Mutations in a minibinder against galactose-1-phosphate uridylyltransferase

The target was galactose-1-phosphate uridylyltransferase, with the sequence: MSVEFRREVLSSEILHPGHDFKPARAEVEVRWDPLTGHSSRIVKGVTLLRATAFDLEAVARQTRQSCFFCPDRIEQATPRLPATIHAGGRIRRGSAVLFPNIVTYAQYSSVSVYGPELHFLPLERMTPRLVADNLQTQVDFVSAVLRADPQAQWASINANHMLPSGSSLFHPHMQGSVDPYPTTFQRLLSEVSAERFGAYLDAERQFGERYIGEFAGIEWLASFAPVGFHELRAFIPAASSPAQLTRDLVEALGRGLAAALNLYADLGYQSFNAALYGAPPNASGFMLNLRLVARSNLEPLYRSDATYYERLHWQAMIDTSPEDLAVRARERFGRDHNN

The starting binder had the sequence: SKEERREEFKEDLLEFLYELISANIQAVVSEDEEATEILGDVINRLFEALVKGDFDKIEEVLEELKGKKDKLAPYIGGKFDKLLYLIRRVKEVR

The two are predicted to dock like this:
């Protein structure tokens, strides 16, 4: 089986004021994702994602005193898990602490902090251990829910990191979601056959342009048709659900994700969204996969980096080449994994 | 029952406190030092009183926040009806 990497270059001609209204031509490239058919647009010569410098240390100092996830408040300001999910009310791994989300965004909704002491965690300080331990609390949560509720089998592990990503809180965290039904992207991915996942990964490895590498059972690449800025993807062929991640795979994913987030810091960004899309365990053909995207930096008069294209057309507008991103990512992942 | 109404109030107050934390972050990002200080102080005093079950203190701090309406409008203007509701409720459940 082969998969199609479809792209089309569209051109326009305008009478440009910078050329005394003589003709000027410009191009936009449209790409269709080989797995889902979801499309995106790539434009050159424009900066859409802002990397404005901002004093996040000052924000951290001024927001710590009232934070509900910090050590002096977390035990009384956050809910506890019922004993049917976890005795003791909170799941802990290393410094990471998981508790239920006080707002019900999913049938089973959780929040996990990298640590109560870590009110601020700049991306260049994300370590493999911090990431893996936080992920492990979410894996444990998902596993417990799947055992306790046979009908709630669709899981994802997610992040809104910093305010530009949509977080209402400053304190770094991940969020778990387990429901009886898939989200739209989970459904689209569930319609992809095992053969098509395999053919996609084989093609990306053979092309090499967007492929970053395989690290301890995790395959990393830059998306051909991104859904967000600087999108990186991880594929975990051995699993369909977060509940099937072994500790070794969690550590491998933690190393890769830490490298990816440090790359975002190298590029000047401190905000991101992530989603690890799961299906029911042993779902035929589904391959557990992660999307990671960068978001604009925080600034006093923030302008959203998601427009009508993303919100109403489901077609992301991207200002950088996935191929150029992969070059940067290979360098970073190579350095961090040889360390 | 009164106990049920008190528990409901505590839940609503905790939710409001999370909203105030978000407002405080917006004040910090806007570099509004006065609003930052007022919101931070109110959050800490309300949370401490909530943990202790000190409804008289809760009412006192909510009334103080109400008195800062004009200064805090950019950050809590959309939440002012909820503030007035909580002030009425705390008087009912003390």

All structures and effects on binding described here were predicted by computation, not measured.

The first candidate carried I87V, and its predicted outcome for engagement of the target was essentially no change. Neither side chain at this position in the binder's fourth helix made steady contact with the target. The starting design remained the running best.

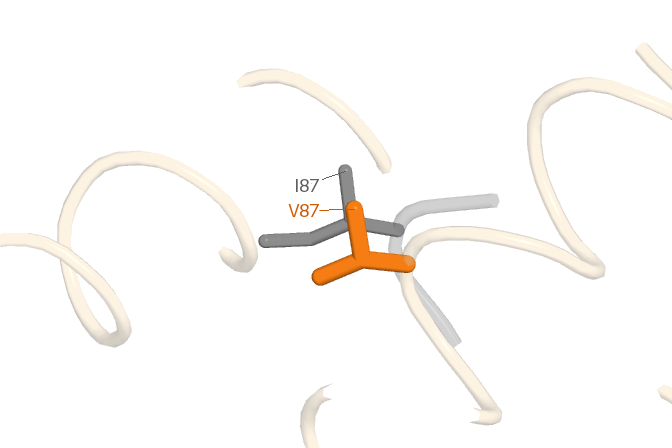
Binder mutation I87V, with the old side chain gray and the new one orange; target residues, otherwise blue, are too distant to be drawn. Dashes in these pictures mark polar contacts in a single prediction; some don't hold up in repeat predictions, and the text doesn't count them.

For the I25Y variant, predicted binding improved. In the binder's first helix, I25 had packed against target L163 and L169. Tyrosine kept these contacts, reached target V59, T63, S168 and F170, and hydrogen-bonded to the backbone of L163. Its ring probably filled this largely nonpolar site better while placing a hydroxyl beside a polar partner. Binder I21, S22 and Q26 also gained contacts, although binder N24 lost its hydrogen bond to target S66. This became the running best.

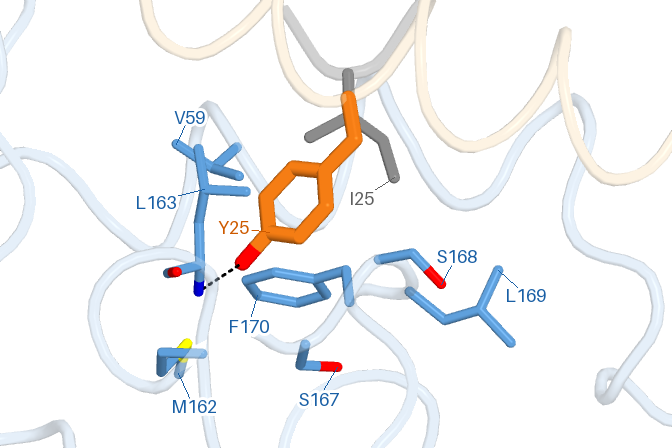
I25Y among target V59, L163, S168, L169 and F170.

The variant combining V28I, G40V and F80I was predicted to bind about as strongly as the running best. Binder I28 met target V59, Q62 and T63, just as valine had. Binder G40 had only grazed target S66, whereas V40 rested against target Q65, and position 80 stayed clear of the target. Binder N24 regained its hydrogen bond, but the set was not kept.

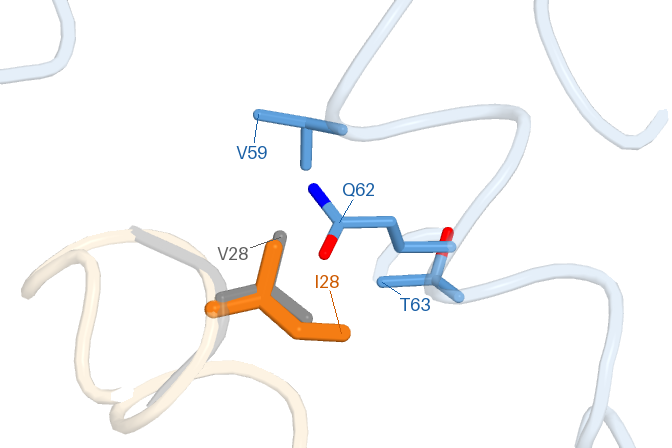
V28I beside target V59, Q62 and T63.

The complex with the binder bearing E31A, I43R and F47Q was predicted to be far looser than with the running best. No reliable binding pose emerged, so the new contacts were unknown. In the binder's second helix, I43 had packed against target S66 and F68, and F47 against target F68, R73, Q76 and A77; binder E31 had only brushed target P300. Placing charged and polar groups around target F68 was a plausible cause, though no mutation was isolated. All were discarded.

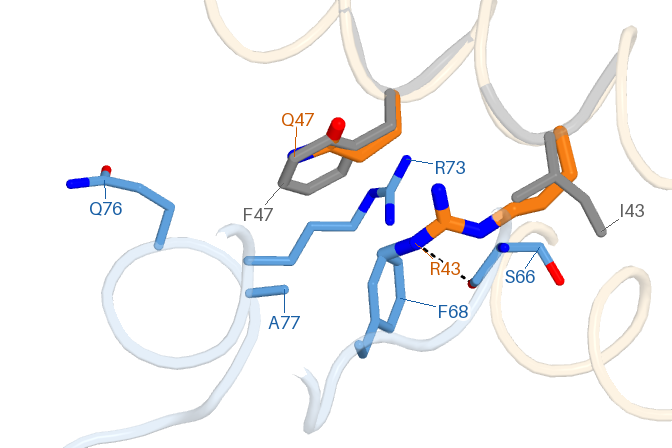
I43R and F47Q with target S66, F68, R73, Q76 and A77.

For L14E, Y18L and S22A together, the predicted outcome was a large loss. Binder Y18 had packed against target F68, F69 and I102 and hydrogen-bonded to the backbone of target A77; leucine lost F69 and the hydrogen bond. Binder E14 still met target I102, but brought a charge to a nonpolar surface, while binder A22 retained the contact with target S168. The lost tyrosine or the added charge could each have contributed, and the running best stood.

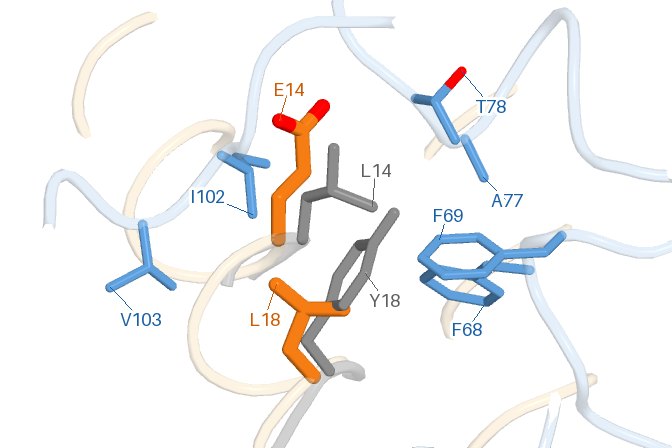
Y18L and L14E near target F68, F69, A77 and I102.

With L17M, binding probably persisted unchanged. Methionine lay against target F68 as leucine had, suggesting that either nonpolar chain could cover the ring. Binder E15 gained a contact with target I102, but the mutation was not adopted.

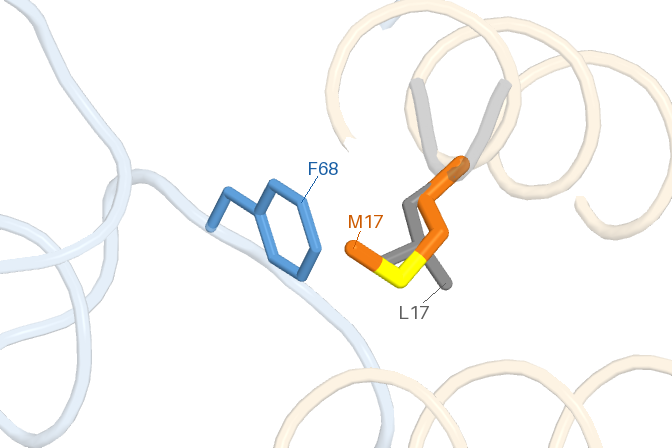
L17M beside target F68.

The variant with R5L, N24H and G40V was predicted to bind more strongly than the running best. Binder N24 had only skimmed target Q62, T63 and S66, whereas histidine both packed against S66 and hydrogen-bonded to it. Binder V40 again met target Q65, and position 5 had no steady contact before or after. Binder S22 gained a hydrogen bond to the backbone of target S168 and binder I21 reached target S66, while binder I43 lost target F68. Since G40V had appeared in a neutral set, H24 was the likelier contributor, but it was never tested alone. All three mutations entered the running best.

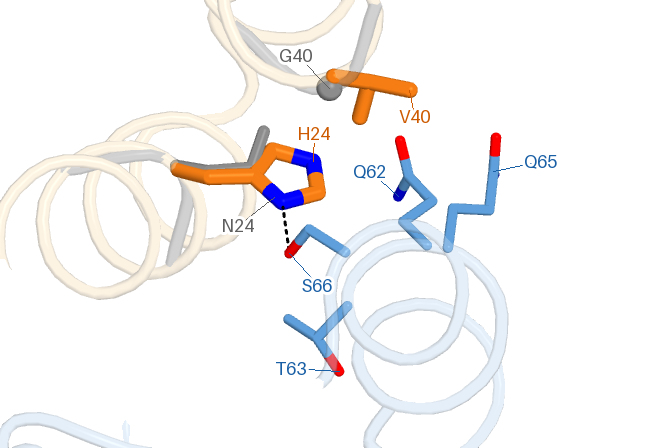
N24H and G40V alongside target Q62, T63, Q65 and S66.

The complex formed with L14F was likely no different in strength from that of the running best. Phenylalanine kept the leucine's contacts with target F68 and I102 and added target A77, while binder F47 lost target Q76. The larger ring seemed to fit without advantage, and L14 was retained.

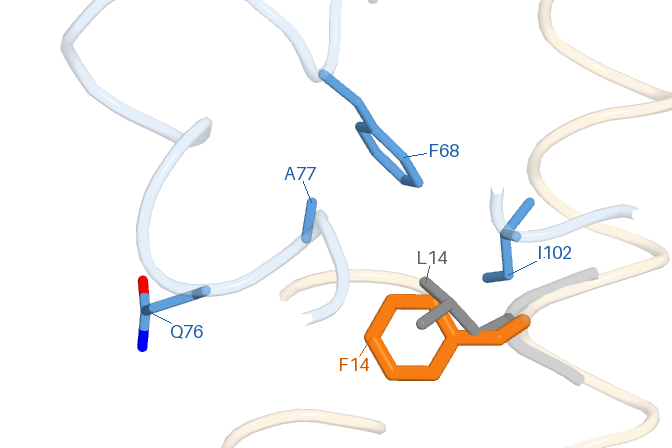
L14F with target F68, Q76, A77 and I102.

The computed outcome of V51F was no appreciable change. Both side chains, in the binder's second helix, touched only target Q76, so the extra bulk found no new partner. Binder F47 also lost target A77. The mutation was set aside.

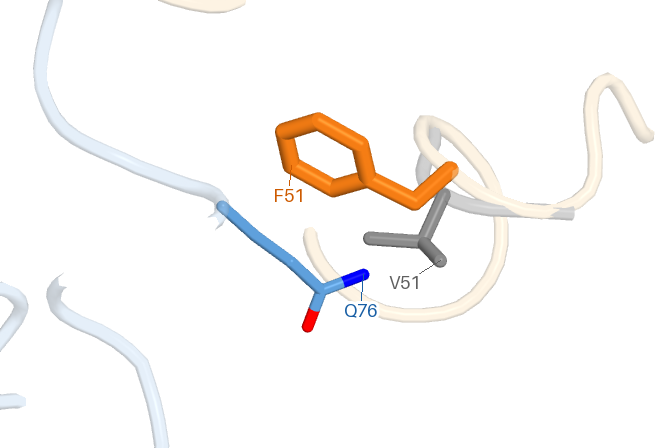
V51F beside target Q76.

For the variant with Y18L, Y25S and V28W, predicted binding deteriorated sharply. Binder L18 touched target L169 but again lacked target F69 and the hydrogen bond to target A77. Binder S25 kept only the packing against target L163 from the tyrosine's broad footprint. Binder W28 exchanged target T63 for A58, and binder H24 shifted toward target Q62. Losing both tyrosines probably outweighed the new contacts, although the bulky tryptophan may also have interfered. None was carried forward.

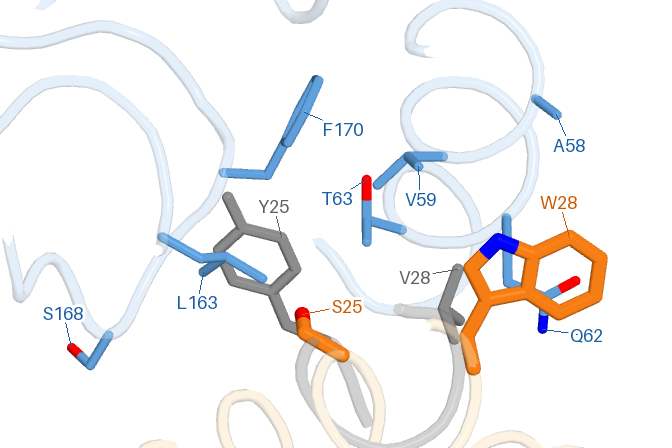
Y25S and V28W among target A58, V59, Q62, T63, L163 and F170.

The F47Y variant was expected to bind about as well as the running best. The ring still lay against target F68, R73 and A77, but the hydroxyl formed no hydrogen bond with the target, and both this residue and binder V51 lost target Q76. F47 stayed in place.

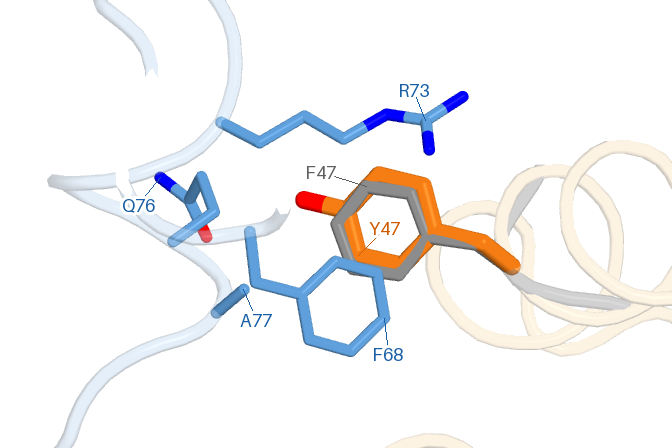
F47Y against target F68, R73, Q76 and A77.

With L17K, Y18V and N44Y, the modelled complex was much looser than with the running best. Binder K17 still touched target F68, though now with a charged side chain. Binder V18 kept only F68, giving up target F69, I102 and the hydrogen bond to A77. Binder N44 had hydrogen-bonded to target R73 and the backbone of target Q65, whereas tyrosine merely grazed R73. Binder F47 also lost target F68. Any of the mutations could have contributed, and all were dropped.

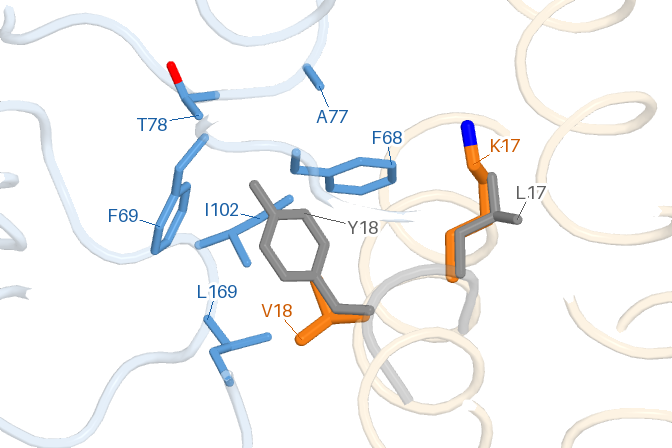
Y18V and L17K near target F68, F69, A77 and I102.

L17M was then tried on the updated running best, and the predicted outcome was again no change. Methionine reproduced the leucine's contact with target F68, while binder F47 lost target Q76. Leucine was kept.

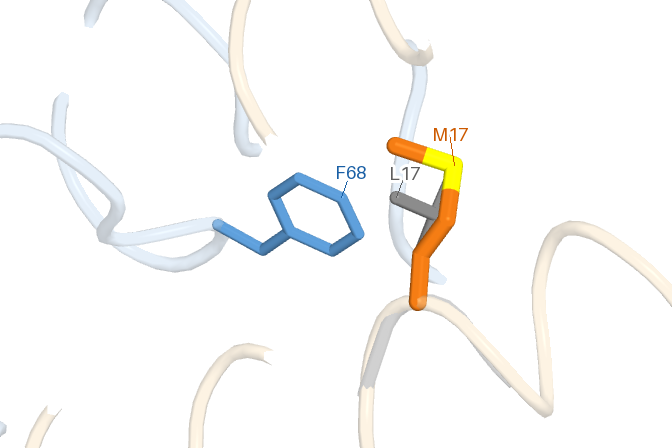
L17M next to target F68.

For the Y25H variant, predicted binding deteriorated. Histidine held on to target T63, L169 and F170 but lost V59, L163 and S168, and its hydrogen bond went to the backbone of F170 instead of L163. Binder S22 and Q26 also lost their contacts. The smaller, more polar ring apparently could not span the site as tyrosine did, and Y25 was retained.

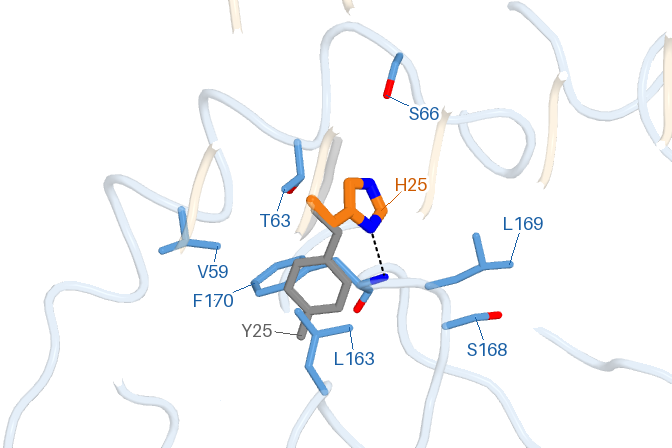
Y25H among target V59, T63, L163, S168, L169 and F170.

The variant carrying S30K, E31G and K79M was predicted to bind on a par with the running best. At the end of the binder's first helix, K30 lost the serine's hydrogen bond to the backbone of target P300. In binder loops, G31 gave up faint contacts with target F54 and P300, and position 79 remained off the interface. This edge seemed to contribute little, and the running best was unchanged.

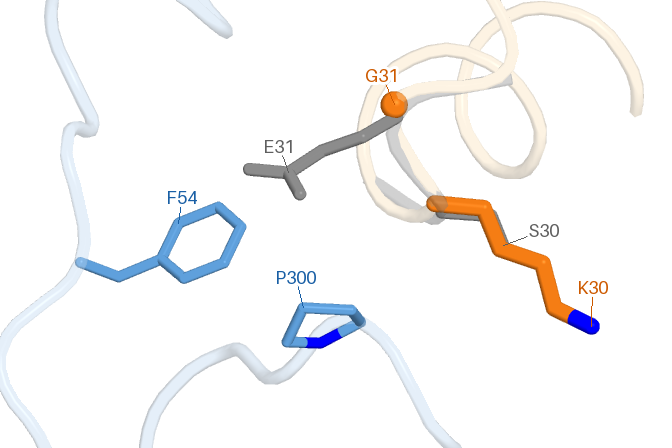
S30K and E31G near target F54 and P300.

The complex bearing L14M, S22T and V29A was likely about as tight as that of the running best. Binder M14 kept target F68 and traded I102 for A77. Binder T22, which also has a hydroxyl, preserved the packing and backbone hydrogen bond with target S168. Binder A29 kept target L298 but lost L163. These modest changes were not adopted.

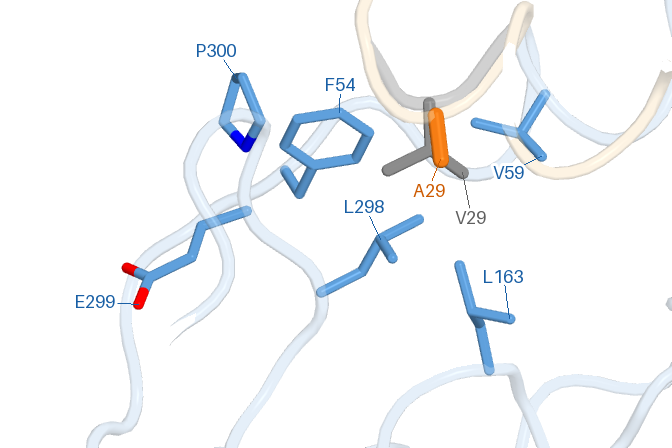
V29A near target L163, L298 and P300.

The best design overall carried R5L, N24H, I25Y and G40V. It had a confidently modelled interface and was predicted to bind far better than the starting design. Its sequence was: SKEELREEFKEDLLEFLYELISAHYQAVVSEDEEATEILVDVINRLFEALVKGDFDKIEEVLEELKGKKDKLAPYIGGKFDKLLYLIRRVKEVR

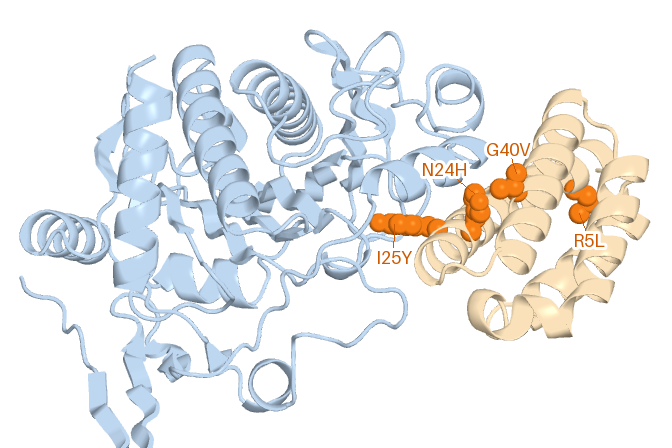
The final complex, with the target pale blue, the binder pale orange and the mutated side chains as orange spheres.

The predictions favored a binder whose first two helices covered two largely nonpolar target patches. At the patch around target L163, L169 and F170, the clearest preference was for tyrosine at binder position 25, which outperformed isoleucine and histidine. Around target F68 and I102, the favored arrangement had nonpolar side chains at binder positions 14, 17, 21 and 43, an aromatic ring at 47, and Y18 hydrogen-bonded to the backbone of target A77. Every candidate lacking Y18 was predicted to bind far worse, although each carried other mutations too.

Binder S22, H24 and N44 supplied hydrogen bonds to target S168, S66, and Q65 and R73, respectively, with threonine also tolerated at 22. Extra bulk at binder positions 14, 28 and 51 brought no predicted gain, and positions 29 to 31 appeared permissive. The predictions argued against shrinking either of the tyrosines at 18 and 25 and, less directly, against replacing N44 or introducing charged or strongly polar residues around target F68.